Mutations in a nanobody designed against an Oscillospiraceae ubiquitin-like domain

The target is a ubiquitin-like domain-containing protein from Oscillospiraceae, possibly a single domain of a longer chain. The site is a patch of strands and loops with a short helical segment at one edge. All structures and binding changes described here are computed predictions, not experimental observations.

Target sequence: MVISMKKISVAVTVPALGNIYDFIVPDSLSVAHVQQLMARILCSEYGVQQGAEELSLFDKADGTVLRQECSFRQLGITDGAQLVLM

Starting nanobody: QVQLQESGGGLVQPGGSLRLSCAASGRTSNTLSDSWFRQAPGKEREFVATAKVRGGATFYADSVQGRFTVSRDNAKNTVYLQMNSLKPEDTAVYYCAIVIRLSPRSYEQYWGQGTQVTVSS

In silico complex, binder last:
């Protein structure tokens, strides 16, 4: 029913800022869309000057870059996942 | 059209150190990241460390955090893995891999042949 509206919490390490940030995102959004949202939030909150196409999301556990055209659901990313944005 | 060559593996005693190198050749200008993986006999390949080319950020598997350091010499297209405080469970074939961005949404990954690291007394 609410497949596109299921939300998950992810812990995102951002090395440029030296911190881990929690994001709650719909798991149906593409990685590309989520990256843009994260980049905008981090820029507006912390002044990080980095374009969205320069950033990538990685799965911290297996070291792989997340495919930008896939959603978190398609990649099997679930609640509590640890990611790296860099 | 991209070739990776690992070197620096060998036999070392527990507590020792090794430095692995991975030299990339060919068309590598759009490299996104360099990673190290390892595989012990009869086990699944596991992630060790990743370095992003632009910005130089890194991250590590929990099992090596604080003992291993990945770094990159962009001028030489070479990534290094400094391994300190080595333990017998670090024994494995170590592979480097690079991810090249082909387009905004397309990546390609290349792997080296591996170099053996053996930690034994």
């Amino acid at each position: 029913m609410v497949i596109s509206m299921k939300k998950i919490s992810v812990a995102v390490t951002v090395p440029a800022l030296g911190n881990i940030y929690d994001f709650i995102v719909p798991d149906s959004l593409s990685v590309a869309h989520v990256q843009q949202l994260m980049a905008r939030i981090l820029c507006s909150e912390y002044g990080v000057q980095q374009g969205a196409e320069e950033l990538s999301l990685f799965d911290k556990a297996d070291g792989t870059v997340l495919r930008q055209e896939c959603s978190f659901r398609q990649l099997g990313i679930t609640d509590g996942a640890q990611l790296v944005l860099m | 059209q991209v070739q990776l060559q690992e070197s620096g593996g060998g036999l070392v005693q527990p507590g020792g150190s090794l430095r692995l190198s991975c030299a990339a050749s060919g068309r590598t200008s759009n490299t996104l990241s360099d990673s190290w993986f390892r595989q012990a006999p009869g086990k699944e390949r596991e992630f060790v460390a990743t370095a992003k080319v632009r910005g130089g950020a890194t991250f590590y598997a929990d099992s090596v955090q604080g003992r291993f350091t990945v770094s990159r010499d962009n001028a030489k297209n070479t990534v290094y893995l400094q391994m300190n405080s080595l333990k017998p469970e670090d024994t494995a074939v170590y592979y480097c891999a690079i991810v090249i961005r082909l387009s905004p949404r397309s990546y390609e990954q290349y792997w080296g042949q591996g170099t053996q690291v053996t930690v034994s007394s």

Residues are numbered sequentially along each chain, not by an antibody scheme. The target's strands present Phe58, Val65, Val84 and Met86, and its loops present Glu54, Lys60 and Gln68. Each step mutates the running best, which is initially the starting nanobody.

The first step is Gly55Asn + Arg105Gly. Gly55 in CDR2 has no steady target contact, and Arg105 in CDR3 only grazes target Ala32 and Glu69. For this pair, the model expects binding to rise, and it becomes the running best. Asn55 brushes target Met86, Gly105 lies lightly against target Arg67, Gln68 and Glu69, and binder Lys52 gains a hydrogen bond to target Ser56. Removing a long side chain may let CDR3 settle closer, but the two contributions cannot be separated.

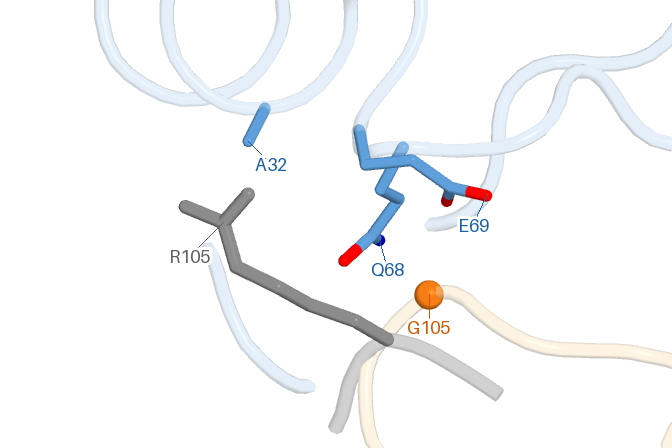
Arg105Gly near target Ala32, Gln68 and Glu69, with the old side chain gray, the new one orange and target residues blue. Each close-up shows one of several predicted models, with close polar atoms joined by dashes; the text counts only contacts that most of the models share.

Next comes Ser33Ala + Gln109Lys. Ser33 in CDR1 packs against target Phe58, while Gln109 in CDR3 has no stable contact. With both mutations, binding would probably improve, so both are carried forward. Ala33 keeps the Phe58 contact, Lys109 skims target Thr64, and the salt bridge to target Glu54 passes from binder Arg54 to binder Arg101. These small shifts do not show which mutation is responsible.

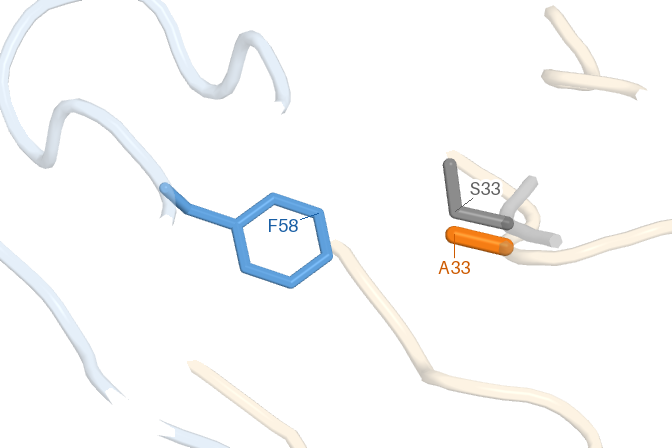
Ser33Ala beside target Phe58.

Phe59Trp enlarges a CDR2 ring that rests on target Phe58, Lys60, Gly63, Val84 and Met86. The mutation is expected to lower affinity and is set aside. Trp59 reaches target Thr13 but leaves Phe58 and Gly63, and the salt bridge from binder Asp62 to target Lys60 is lost. The indole seems too large to sit where the phenyl ring does.

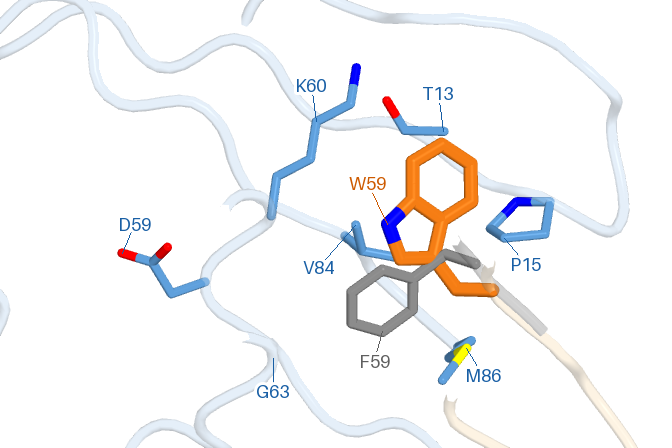
Phe59Trp among target Thr13, Lys60, Gly63, Val84 and Met86.

Lys52Phe + Asn55Lys alters two CDR2 residues. Lys52 hydrogen-bonds to target Ser56 and the backbone of Glu54 and Met86, and also packs against Met86; Asn55 only brushes target Glu53 and Met86. In predicted binding, the pair falls far behind the running best and is dropped. The model cannot place the variant with confidence. Phenylalanine has no equivalent of the lysine's hydrogen-bonding amine, a plausible cause, although Lys55 may contribute.

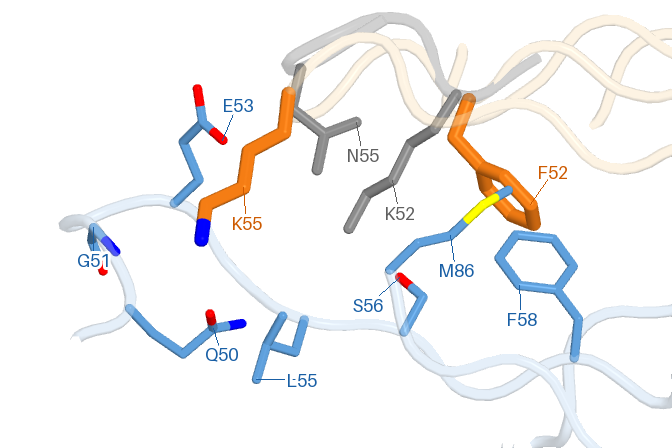
Lys52Phe + Asn55Lys overlaid on the earlier pose, near target Glu53, Ser56, Phe58 and Met86.

Ala57Tyr replaces a small CDR2 side chain that touches target Met86. The model expects binding to rise, and this variant becomes the running best. Tyr57 keeps Met86 and extends to Pro15 and Ala16 in the target's helical segment, while the backbone of binder Tyr60 gains a hydrogen bond to target Lys60. The ring probably covers nonpolar surface that a methyl group leaves largely exposed.

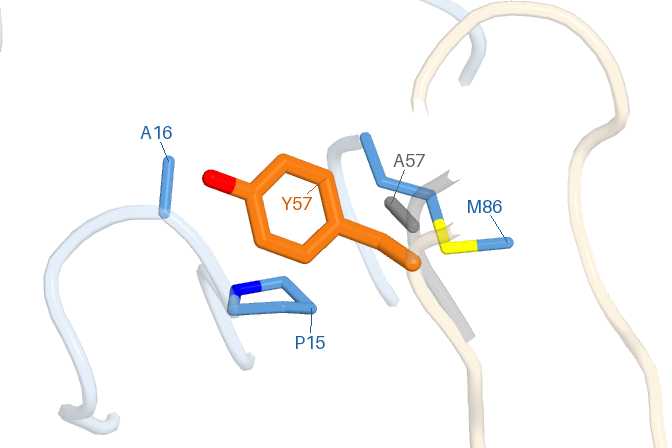
Ala57Tyr with target Pro15, Ala16 and Met86.

Asp34Met changes a CDR1 residue with no steady target contact. Binding would probably be about the same, and the running best stands. Met34 also stays clear of the target, which may explain why removing the charge matters little. The hydrogen bond from binder Tyr60 disappears without evident cost.

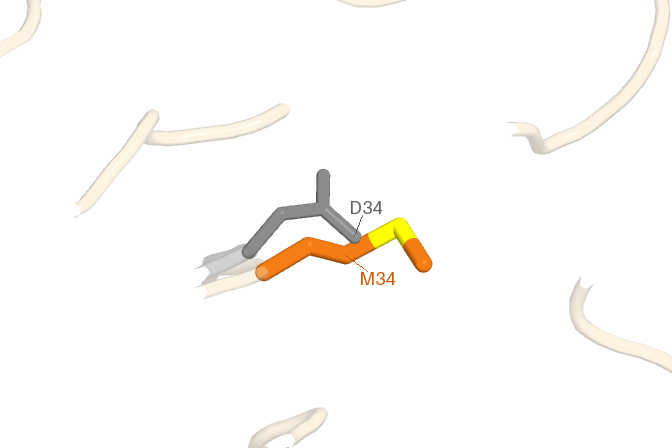
Asp34Met, with no target residue close enough to draw.

Ala33Ser + Tyr57Ala restores two starting residues. Ala33 touches target Phe58, and Tyr57 spans target Pro15, Ala16 and Met86. The pair is expected to lower affinity and is not kept. Ser33 still meets Phe58, but Ala57 retains only Met86. Binder Tyr60 loses its hydrogen bond, as does binder Gly105, whose backbone pairs with that of target Gln68 in the running best. The lost ring packing is the likeliest cause.

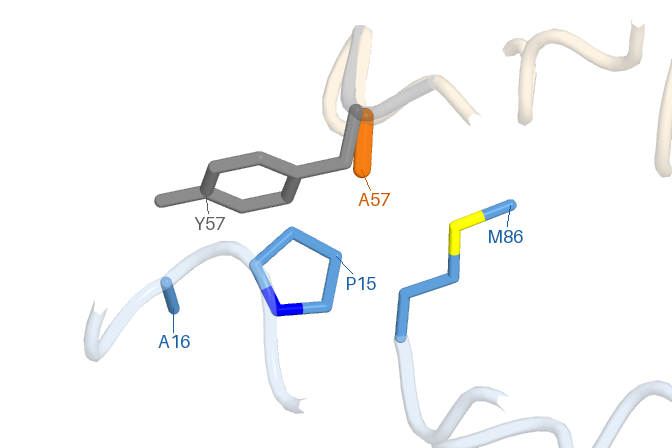
Tyr57Ala with target Pro15, Ala16 and Met86.

Leu102Arg puts a charge at a CDR3 position that makes no lasting target contact. In predicted binding, it is neither a gain nor a loss, and Leu102 stays. Arg102 finds no partner either. The backbone hydrogen bonds of binder Tyr60 and Gly105 both lapse, suggesting that neither is essential.

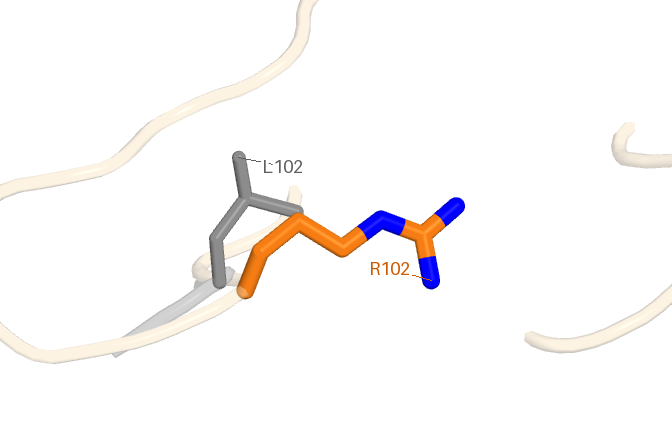
Leu102Arg, with no target residue close enough to draw.

In Phe59Tyr + Tyr107Arg, the residues replaced are Phe59, on the target patch from Phe58 to Met86, and Tyr107 in CDR3, which rests on target Val65. The model expects binding to fall sharply, and the pair is discarded. Tyr59 hydrogen-bonds to the backbone of target Lys60 but leaves Phe58 and Gly63, while Arg107 trades Val65 for packing and a hydrogen bond with target Gln68. Binder Leu32 also leaves Val65, although binder Val99 moves onto it, and the Lys60 salt bridge breaks. The new polar contacts apparently fail to repay these losses.

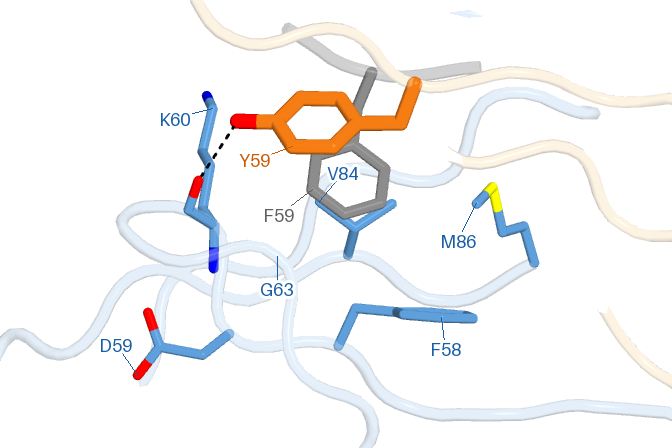
Phe59Tyr among target Phe58, Lys60, Gly63, Val84 and Met86.

Ala33Ser is then tried alone, at the CDR1 contact with target Phe58. Binding would probably be essentially unchanged, and Ala33 is retained. Serine packs against the same ring, and the Tyr60 and Gly105 hydrogen bonds in the binder again prove dispensable in the model. This points to Tyr57Ala as the cost in the double reversion, and hints that Ser33Ala alone does not explain the earlier gain.

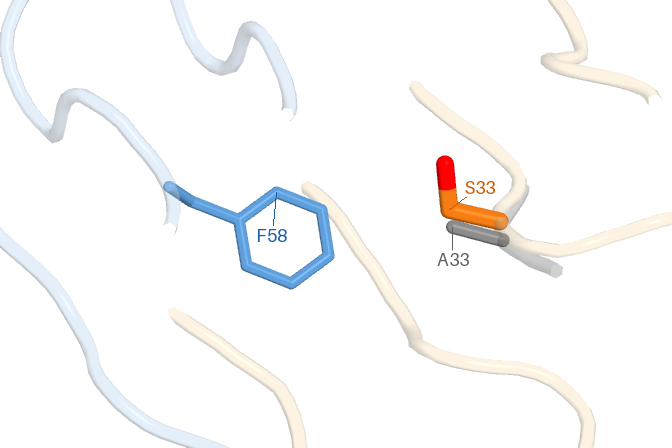
Ala33Ser beside target Phe58.

Asn55Arg + Phe59Asp replaces the light contact of Asn55 with target Glu53 and Met86, along with the broad packing of Phe59. The pair is expected to lower affinity greatly and is not adopted. No reliable binding arrangement emerges. A carboxylate on the largely nonpolar surface around target Phe58, Val84 and Met86 is probably unfavorable, though the effect of Arg55 is not isolated.

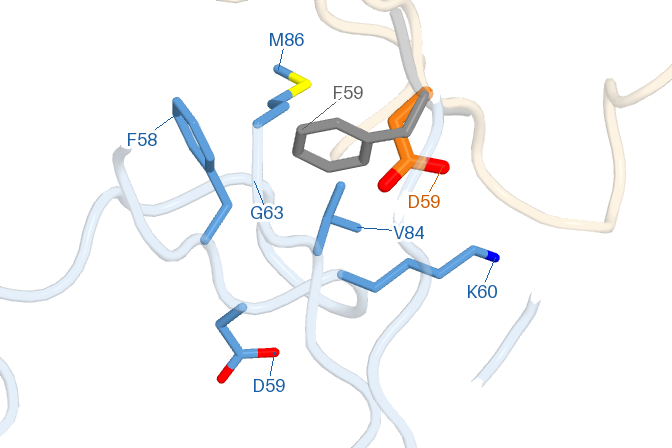
Phe59Asp overlaid on the earlier pose, near target Phe58, Lys60, Val84 and Met86.

Lys52Leu substitutes a branched hydrocarbon for the lysine that bonds to target Glu54, Ser56 and Met86. In predicted binding, this is a large step backward from the running best, and Lys52 stays. Leu52 packs against target Phe58 and Met86 without the hydrogen bonds, and the nanobody shifts: its Tyr57 leaves target Ala16 and Met86 for Thr13, and its Leu32 moves from target Val65 to Phe58. The amine therefore appears to fix the binder's position in a way that nonpolar packing cannot, consistent with the Phe52 variant.

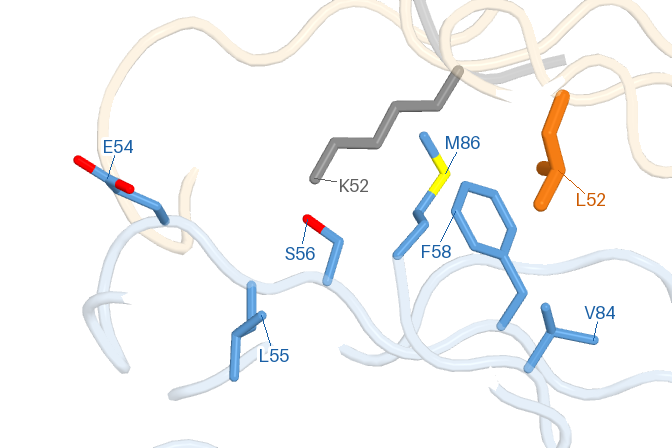
Lys52Leu near target Glu54, Ser56, Phe58 and Met86.

Ala33Pro alters the CDR1 residue lying against target Phe58. The model expects binding to fall steeply, and the mutation is rejected. Pro33 makes no steady contact and the binder shifts, with its Leu32 losing target Val65 and its Phe59 losing target Gly63. Since alanine and serine both fit, proline's constrained backbone and missing amide hydrogen probably distort the loop.

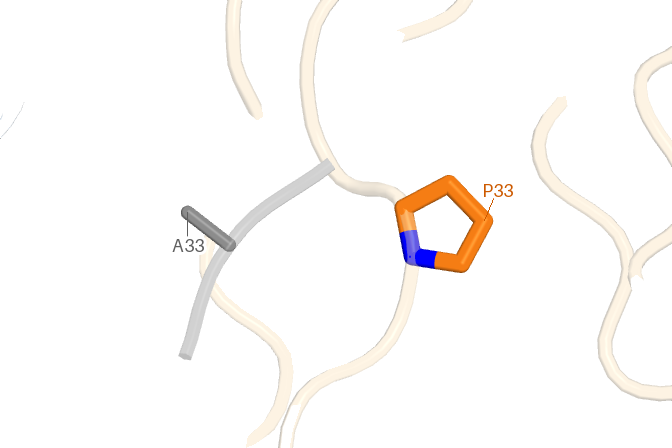
Ala33Pro with the old binder overlaid on the new pose and no target residue close enough to draw.

Phe59Tyr + Tyr107Phe adds a hydroxyl to the ring on the target's Phe58 patch and removes one from the ring on target Val65. Binding would probably be severely compromised, so the running best is unchanged. Phe107 still packs against Val65, and Tyr59 keeps its neighbors except target Gly63; binder Tyr60 loses its hydrogen bond. These modest changes do not explain so large a drop. Tyr59 is suspect because both variants carrying it fare badly, but both also change position 107.

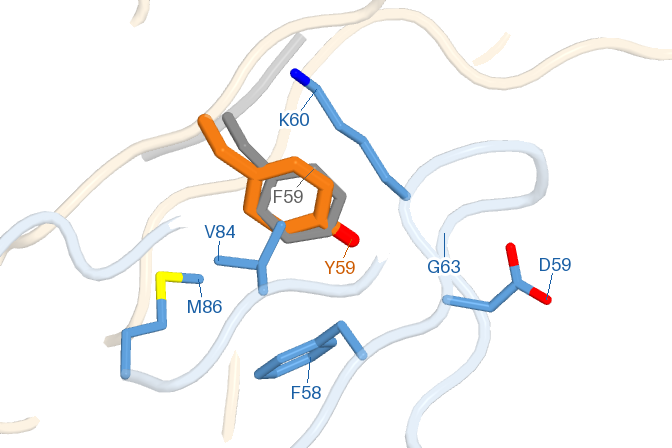
Phe59Tyr with target Phe58, Lys60, Gly63, Val84 and Met86.

Tyr57Ala + Gly105Arg replaces the ring on target Pro15, Ala16 and Met86 and the glycine bonded to the backbone of target Gln68. The pair is expected to lower affinity and is not carried forward. Ala57 touches only Met86, Arg105 packs against target Glu69 in place of the backbone bond, and binder Tyr107 leaves target Val65. Losing Tyr57 could account for the result, leaving the arginine's share uncertain.

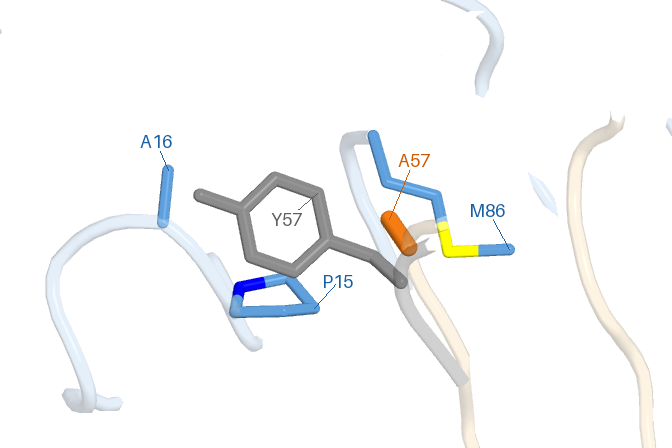
Tyr57Ala near target Pro15, Ala16 and Met86.

Asn55Gln + Gly105Arg lengthens the side chain that grazes target Glu53 and Met86 and again replaces the glycine at target Gln68. In predicted binding, it falls behind the running best and is not kept. Gln55 just reaches target Glu54, and Arg105 only skims target Ala32, Gln68 and Glu69. Binder Thr50 gains a hydrogen bond to the backbone of target Gly63, but binder Lys52 loses its bond to target Ser56. That bond first appeared with Asn55 and Gly105, so one or both may support it.

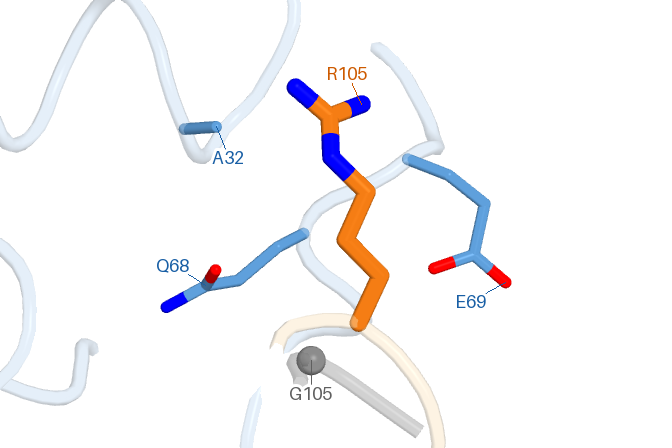
Gly105Arg near target Ala32, Gln68 and Glu69.

The best design overall carries Ser33Ala + Gly55Asn + Ala57Tyr + Arg105Gly + Gln109Lys. It is predicted to bind far better than the starting nanobody, and its interface is modelled with confidence.

Final nanobody: QVQLQESGGGLVQPGGSLRLSCAASGRTSNTLADSWFRQAPGKEREFVATAKVRNGYTFYADSVQGRFTVSRDNAKNTVYLQMNSLKPEDTAVYYCAIVIRLSPGSYEKYWGQGTQVTVSS

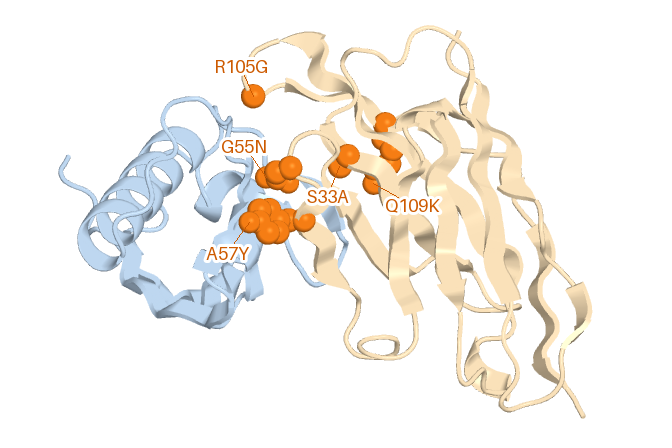
The final complex, with the target pale blue, the binder pale orange and side chains that differ from the start as orange spheres.

The predictions favor a binder anchored by CDR2. Position 52 suits lysine, whose amine reaches target Ser56 and the backbone of Glu54 and Met86. Position 59 suits phenylalanine, on target Phe58, Lys60, Gly63, Val84 and Met86, and position 57 suits a large ring such as tyrosine, spanning target Pro15, Ala16 and Met86. Around this core, the favored design has alanine or serine at 33 against target Phe58, Leu32 and Tyr107 on target Val65, and framework Phe47 on target Ala61, Asp62 and Gly63. Binder Asp62 and Arg101 form salt bridges with target Lys60 and Glu54, respectively. Asn55 and Gly105 are favored as a pair, while the mutations tried at 34 and 102 make little difference. The predictions argue against nonpolar replacements at 52, proline at 33, alanine at 57 and tryptophan at 59, and, less certainly because they never appear alone, against tyrosine or aspartate at 59 and arginine at 105.